# An antibody Fv against ribosomal protein L11 methyltransferase

Target sequence: MQFQFNSNSSVMGTENVAERIEEMVRQKLARYEERLTRVEVHVADENGSKHGADDKHCTIEARPRGGKPIGVTEKAAKVDDAARKAANTLAQRLERHFGKGEKHRHEPRPDKVL

Starting Fv: VH: QVQLQESGPGLVKPSETLSLTCTVSGSSGSFPIWHWVRQAPGKGLEWLGVINSPGENYYNTPFTSRLTISVDTSKNQFSLKLSSVTAADTAVYYCARESRLTLDHWGQGTLVTVSS VL: EIVLTQSPDFQSVTPKEKVTITCRASQSVGTSLHWYQQKPDQSPKLLIKHASKLESGIPSRFSGSGSGTDFTLTINSLEAEDAATYYCQQNFDWPLTFGQGTKLEIK

Backbone model:
Amino acid sequence: MQFQFNSNSSVMGTENVAERIEEMVRQKLARYEERLTRVEVHVADENGSKHGADDKHCTIEARPRGGKPIGVTEKAAKVDDAARKAANTLAQRLERHFGKGEKHRHEPRPDKVL
Amino acid sequence: QVQLQESGPGLVKPSETLSLTCTVSGSSGSFPIWHWVRQAPGKGLEWLGVINSPGENYYNTPFTSRLTISVDTSKNQFSLKLSSVTAADTAVYYCARESRLTLDHWGQGTLVTVSS
Amino acid sequence: EIVLTQSPDFQSVTPKEKVTITCRASQSVGTSLHWYQQKPDQSPKLLIKHASKLESGIPSRFSGSGSGTDFTLTINSLEAEDAATYYCQQNFDWPLTFGQGTKLEIK
Repeated sequence: MQFQFNSNSSVMGTENVAERIEEMVRQKLARYEERLTRVEVHVADENGSKHGADDKHCTIEARPRGGKPIGVTEKAAKVDDAARKAANTLAQRLERHFGKGEKHRHEPRPDKVL
Repeated sequence: QVQLQESGPGLVKPSETLSLTCTVSGSSGSFPIWHWVRQAPGKGLEWLGVINSPGENYYNTPFTSRLTISVDTSKNQFSLKLSSVTAADTAVYYCARESRLTLDHWGQGTLVTVSS
Repeated sequence: EIVLTQSPDFQSVTPKEKVTITCRASQSVGTSLHWYQQKPDQSPKLLIKHASKLESGIPSRFSGSGSGTDFTLTINSLEAEDAATYYCQQNFDWPLTFGQGTKLEIK
């Protein structure tokens, strides 16, 4: 499983922060490691028109072997929290993707359409 | 290679503020993630909090109203302030570096006694 | 908060014996479970990282295993210098927590 981390300048941390996020994401996705070819993490600090709240964004995209990418985006006030939320949400989507999950034919599209 | 050393007063009066500094040497490159951990005499390890390179900190729940962790990158130092101390805050205080979710380097520890 | 419960709290052991210490987490921590050794009047020292990976400079008689909620630290042939207190620690979610410790003494 390849891993890639990106950030914009407003959340540029040290290598240690990036290494922590990589390790945390790898551990939360560990049971899918052999079924994924790539995981990409992008963190950003988005200063909206409203000051302060939940302005850190973390997007994690995982690529199943032979399948299309599955991505999530989460927000929080702190980078580590945004990354933890994104990893947890992605793990739930991967469980559904690989498991004997839902057989319902309701639209399974990611929320990014909104 | 990285070395950490705690410093500060060994005796603090009740109701006052405990203040400690961790000085880091031997480090080159990126700004690491720094933790404070304490150990009351004869007791186990208690995590206090952390500061990371974007300046974000996390505090253990019992300490959220009393604890401040800060960093001075120009001096390679990070600090602990614990306000309104009581005898229950008597402990050895350690600073530690995190690498990949582990605390791989620890200071020697400094005993702080809270007593009149 | 993730509670780590170690067993036993205390053990008196003979050199050369195999020692096993367990750590149970109140919820899954994956492999984000680490072991530290603390000798009397010393700072803790990292022994085992990520459940099973030996830290550089640690003797090979130490090993770790487990994932999820159940973890084990093993000392395969106890040396006198291994008399210490051992802690498990998780950094899977905030707050970071330690087990209560397991004290090993030499008979």

The target sequence came from an alphaproteobacterial ribosomal protein L11 methyltransferase and may represent one domain of it. The site had two main parts: a helical face from N16 to K28, preceded by T14 in a loop, and a patch running from K78 into another helix carrying D80, D81 and R84. CDR-H1 sat near T14 and N16, CDR-H3 lay against E19, R20 and E23, and CDR-H2 covered K78 to D81. The VL loops reached R20, Q27, K28 and the second helix.

Numbering is sequential along each chain. Binder residues always carry VH or VL, and residues without a prefix belong to the target. All structures and binding effects described here were predicted by computation, and none was measured at the bench.

## The loops along the first helix

The first step was VH I33->L + VH S99->Y. The isoleucine rested against N16, V17 and R20, while the serine only grazed E19. The variant ranked far lower than the start, and it could not be placed reliably on the target. Leucine's different branching may have fitted the helix poorly, or tyrosine may have needed more room than there was.

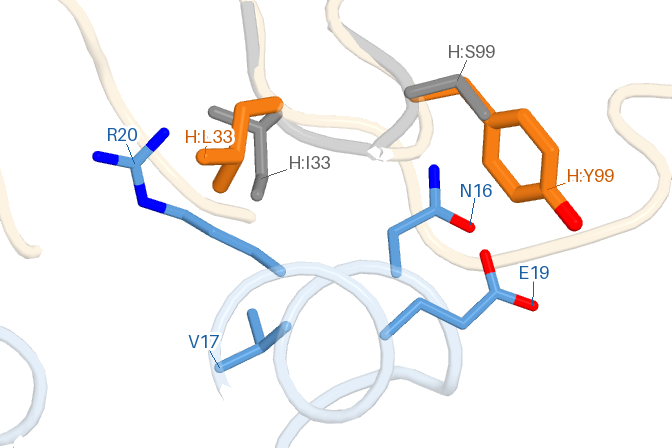
VH I33->L + VH S99->Y overlaid on the earlier pose near N16, V17, E19 and R20, with old side chains gray, new ones orange and target residues blue. Throughout, dashed lines are the polar contacts of just the one model drawn; the text goes by what most predictions agree on, which may be fewer bonds.

Next came VH N52->F + VH L101->N. The asparagine lay at the edge of V17, and the leucine leaned on R20, E23 and M24. This pair ranked lower than the start. The new phenylalanine reached V17, R20 and D80, and VH Y58 gained a hydrogen bond to the D81 backbone. However, VH N101 kept only E23, and VL S32 and VL H50 lost their hydrogen bonds to Q27. Those losses, including the nonpolar cover over M24, probably outweighed the gains.

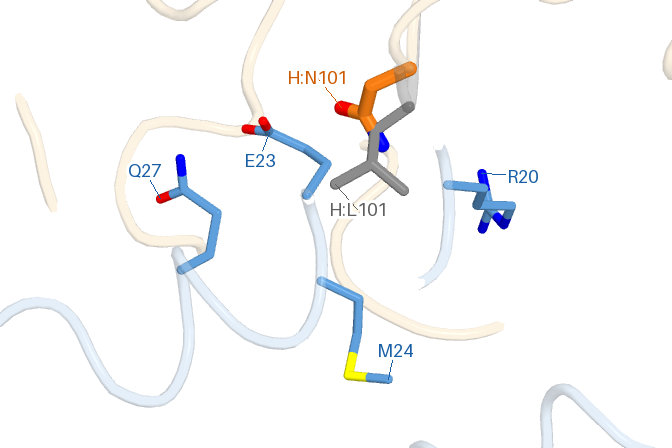
VH L101->N beside R20, E23, M24 and Q27.

VH S99->D + VL S32->A changed two serines, the first just brushing E19 and the second lying against Q27 with a backbone hydrogen bond. The result ranked far lower, with no dependable binding geometry. Aspartate would have brought negative charge close to E19, a plausible penalty, although the loss of the VL hydroxyl could also have mattered.

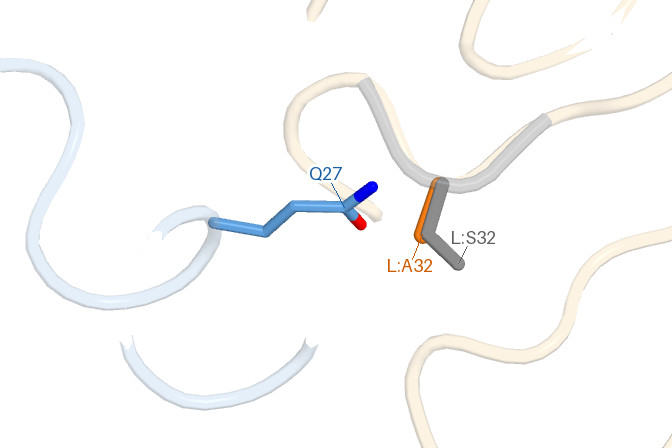
VL S32->A next to Q27, superimposed on the earlier pose.

In VH R100->Y + VL F92->Y, the original arginine lay along E19 and E23 and formed a salt bridge with E23. The phenylalanine touched K28 and made a backbone hydrogen bond to R84. Ranking far lower than the start, this variant gave no trustworthy complex. Tyrosine could not have replaced the arginine's charge on that acidic patch, which seemed the simplest explanation.

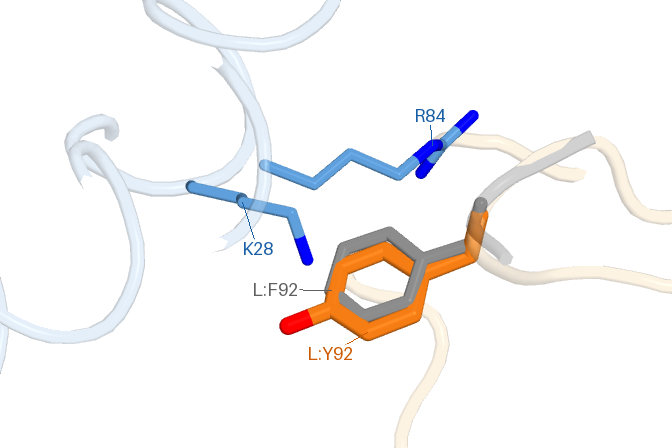
VL F92->Y on the earlier pose, with K28 and R84.

VL S32->L + VL N91->D altered the serine against Q27 and an asparagine hydrogen-bonded to R20. It ranked far lower, and its placement was uncertain. An aspartate near arginine looks attractive, but VH E98 already paired with R20, and a second, partly buried carboxylate might have been costly. Leucine might also have crowded Q27.

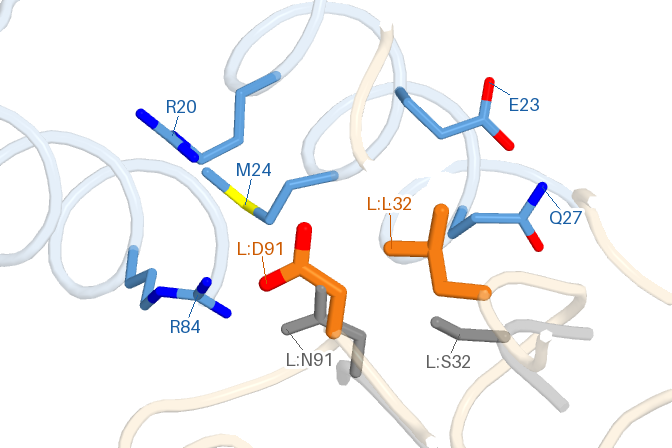
VL S32->L + VL N91->D among R20, E23, M24, Q27 and R84.

The following step, VH P32->F + VH R100->Y, replaced a proline in glancing contact with N16 and the arginine paired with E23. The design ranked far lower and had no well-defined position on the target. A second poor result with this tyrosine added to the suspicion that the charge mattered, though removing proline could have reshaped CDR-H1.

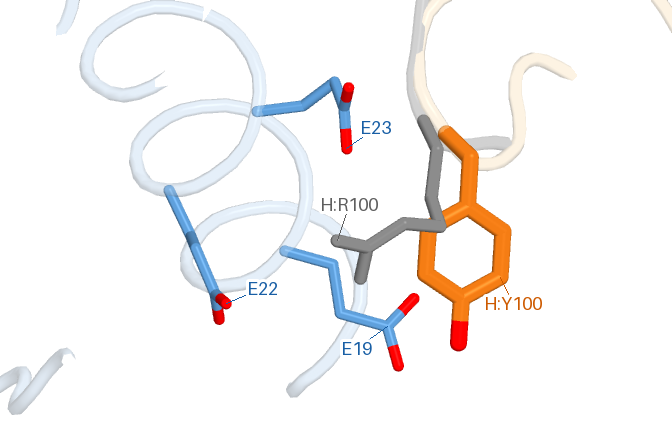
VH R100->Y overlaid on the earlier pose beside E19, E22 and E23.

VH F31->T + VL T31->S involved opposite ends of the helical face. The phenylalanine lay on T14 and made a backbone hydrogen bond to it, while the VL threonine scarcely reached Q27. This variant ranked higher and became the best design so far, with both replacements carried forward. VH T31 now made a backbone hydrogen bond to N16, and VL S31 made one to Q27. Smaller side chains may have let the loops settle against the helix, but neither replacement could be credited alone.

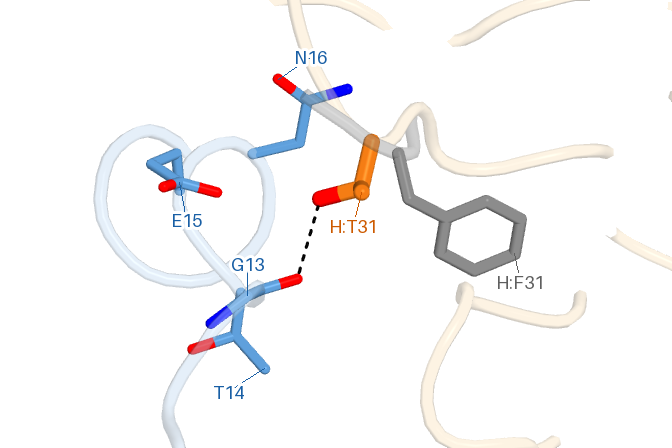
VH F31->T alongside G13, T14, E15 and N16.

## The VH loops around K78, R20 and N16

On that new background came VH E56->S + VH E98->Q. The first glutamate rested on K78, and the second lay against R20 in a salt bridge. The pair ranked far lower than the best design so far, and no reliable complex emerged. Glutamine keeps roughly the shape of glutamate without its charge, so weaker pairing with R20 was a likely contributor, as was serine's shorter reach toward K78.

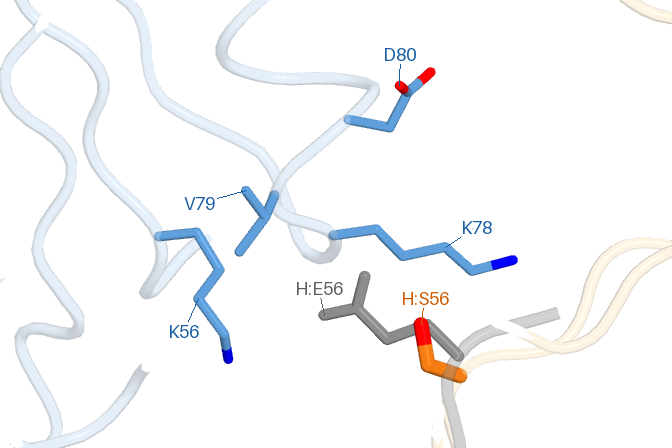
VH E56->S on the earlier pose, near K56, K78, V79 and D80.

VH E56->K + VH E98->Q changed the same partners of K78 and R20. It too ranked far lower, leaving its contacts unresolved. Lysine would have put positive charge near K78 and K56, but the shared glutamine might have accounted for both results.

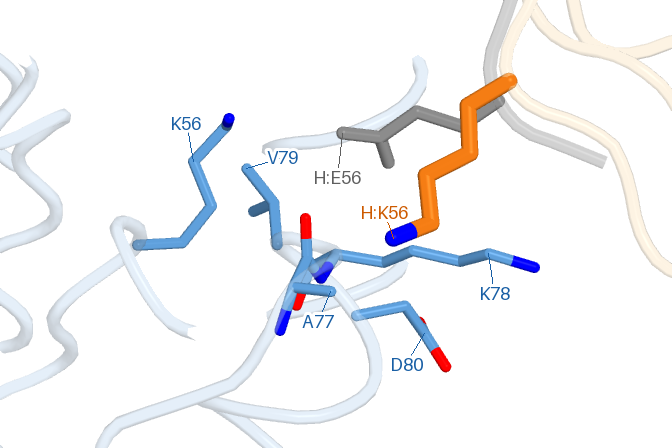
VH E56->K superimposed on the earlier pose, with K56 and A77 to D80.

In VH Y58->G + VH L101->N, the tyrosine had spanned K78, D80 and D81, hydrogen-bonding to D81, and the leucine had touched R20 and E23. This combination ranked far lower and could not be positioned with confidence. VH L101->N had still allowed a defined complex in the second step, which cast suspicion on the loss of the broad aromatic ring, although the backgrounds differed.

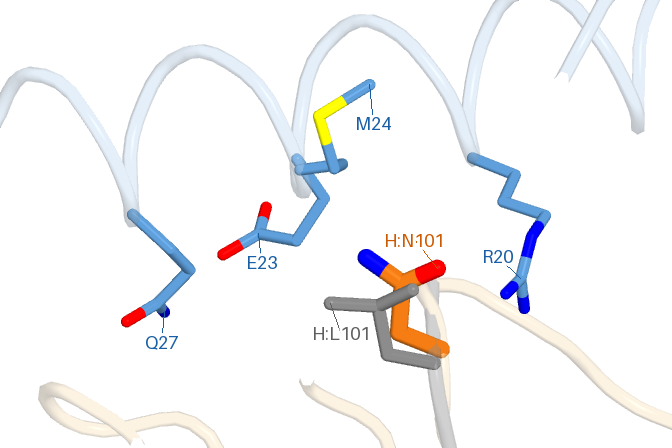
VH L101->N laid over the earlier pose by R20, E23, M24 and Q27.

VH T31->F + VH P32->F put adjacent rings where threonine had made a backbone hydrogen bond to N16 and proline had skimmed the same residue. The variant ranked far lower, without a convincing fit to the target. Since the start had accommodated VH F31, exchanging the compact, rigid proline was the likelier problem.

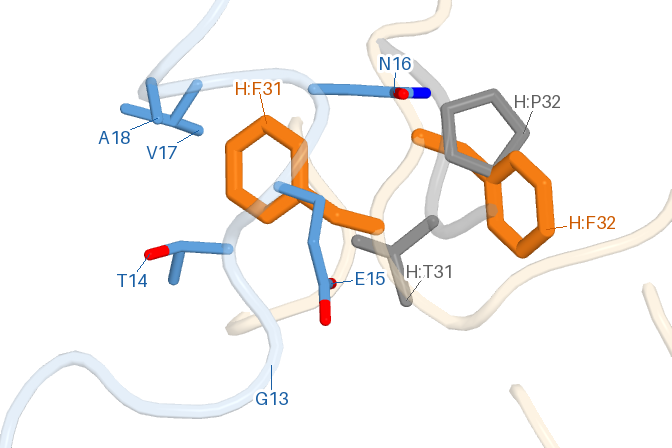
VH T31->F + VH P32->F on the earlier pose, beside G13 to A18.

Then VH T31->F + VH I33->F replaced that threonine together with the isoleucine nestled against N16, V17 and R20. Again the design ranked far lower, and its modelled arrangement was unreliable. Taken with the earlier leucine variant, this suggested that the surface suited isoleucine's beta-branched shape, though that position was never changed alone.

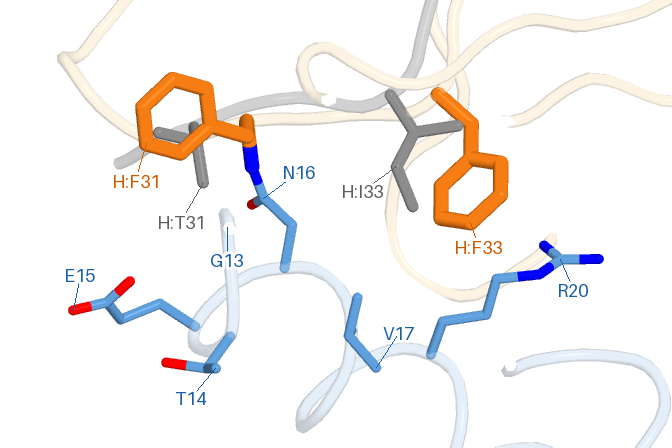
VH T31->F + VH I33->F with G13 to V17 and R20.

VH P32->N + VH E56->K exchanged the proline bordering N16 and the glutamate on K78. The best design so far stayed in place, as this variant ranked far lower and lacked a clear binding mode. VH E98 was intact this time, so a looser CDR-H1, repulsion from the target's lysines, or both offered a reasonable explanation.

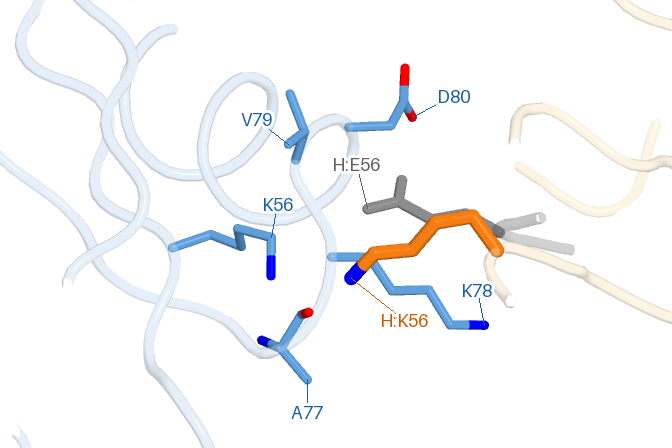
VH E56->K overlaid on the earlier pose near K56, K78 and V79.

## The VL loops at Q27 and K28

VL S31->T + VL F92->W restored the original threonine where serine had made a backbone hydrogen bond to Q27. It also enlarged the aromatic residue that touched K28 and made a backbone hydrogen bond to R84. The pair ranked higher, and both replacements were kept in the new best design so far.

VL W92 covered Q27 as well as K28 and retained the bond to R84, while VL T31 hydrogen-bonded to Q27. Elsewhere, VH T31 settled onto T14 and VH L101 regained M24, although VL S32 no longer lay against Q27 and VL N91 lost its hydrogen bond to R20. The broader indole plausibly gave better cover to the long side chains of Q27 and K28, but its effect was not separated from the threonine's.

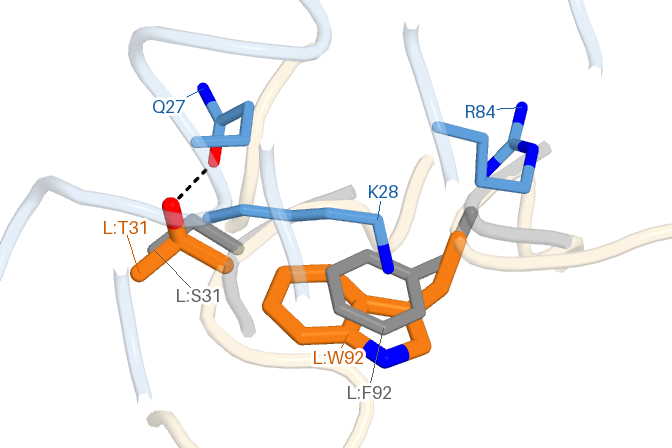
VL S31->T + VL F92->W beside Q27, K28 and R84.

## The charged centre and its rim

VH E98->Q + VH R100->N neutralized two CDR-H3 residues. The glutamate paired with R20. The arginine lay on E19 and E23 and by now formed salt bridges with E22 and E23, though it was also near the like charge of R26. This step ranked far lower than the best design so far and yielded no credible complex. Any relief near R26 was probably small beside the loss of complementary charges.

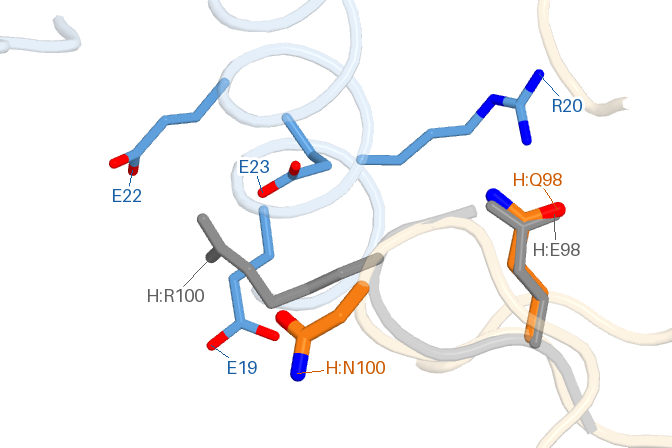
VH E98->Q + VH R100->N on the earlier pose, with E19, R20, E22 and E23.

In VH T31->G + VH E56->Q, the threonine had rested on T14, and the glutamate had touched K78 and V79 and hydrogen-bonded to the V79 backbone. The variant ranked far lower, and its contacts could not be assigned. Glycine may have cost both packing and loop stiffness. Glutamine could in principle have kept the hydrogen bond, but not the charge attraction to nearby lysines.

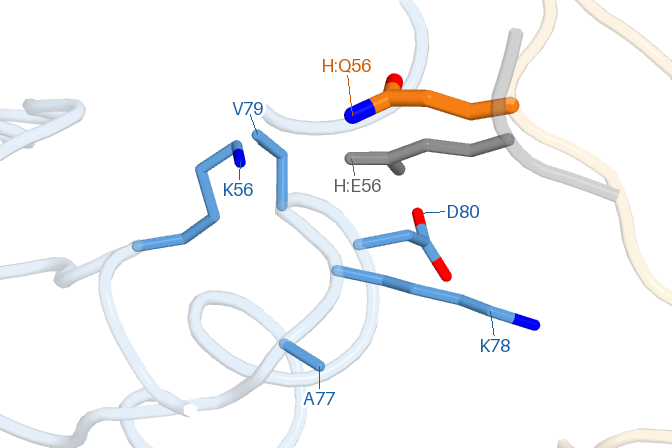
VH E56->Q laid over the earlier pose near K56 and A77 to D80.

VH R100->E + VL W94->Y reversed the charge facing E22 and E23 and replaced a tryptophan that lay against R20 and hydrogen-bonded to D80. It ranked far lower, with no secure placement. Glutamate was probably repelled by the acidic patch, and tyrosine may have been unable to span R20 and D80 as the indole had.

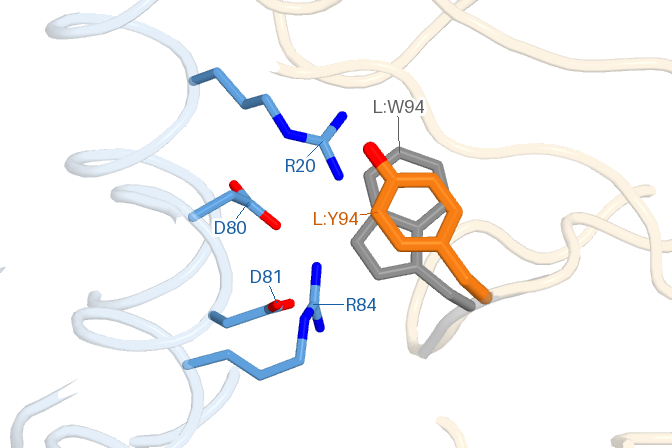
VL W94->Y superimposed on the earlier pose among R20, D80, D81 and R84.

## The interface as a whole

The best design overall came from VL S31->T + VL F92->W. Because VL T31 had been restored, it differed from the start only by VH F31->T + VL F92->W. It ranked far higher than the start, and its interface was predicted with confidence.

Final Fv: VH: QVQLQESGPGLVKPSETLSLTCTVSGSSGSTPIWHWVRQAPGKGLEWLGVINSPGENYYNTPFTSRLTISVDTSKNQFSLKLSSVTAADTAVYYCARESRLTLDHWGQGTLVTVSS VL: EIVLTQSPDFQSVTPKEKVTITCRASQSVGTSLHWYQQKPDQSPKLLIKHASKLESGIPSRFSGSGSGTDFTLTINSLEAEDAATYYCQQNWDWPLTFGQGTKLEIK

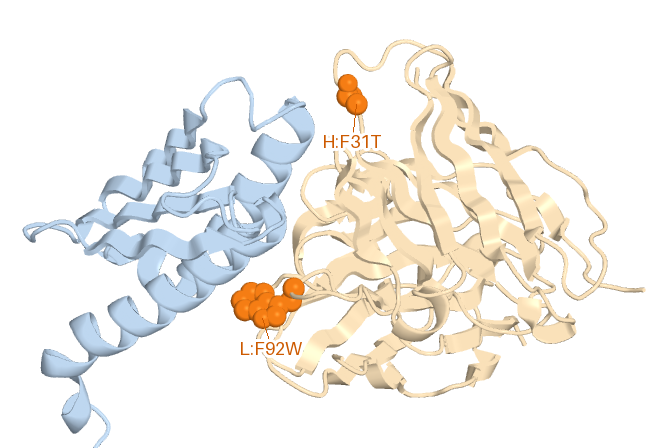
The final complex, with the target pale blue, the binder pale orange and side chains that differ from the start as orange spheres.

The predictions favored a binder that matched the charges of the first helix, with acidic VH E98 opposite R20 and basic VH R100 opposite E22 and E23. Around R20 they favored nonpolar support from beta-branched VH I33, aliphatic VH L101 and the indole of VL W94. The K78 to D81 patch was held by acidic VH E56 and the ring and hydroxyl of VH Y58, while VL D93 paired with K28 and R84. At the edges, the preferred combination was a small polar residue, VH T31, by T14 and a broad aromatic, VL W92, over Q27 and K28.

The predictions went against variants that neutralized or reversed the VH charges, replaced VH P32, reshaped VH I33, put bulk or negative charge at VH S99, or stripped the packing from VH Y58 or VH L101. Since every step changed two residues, these preferences were firmer for the combinations than for any single side chain.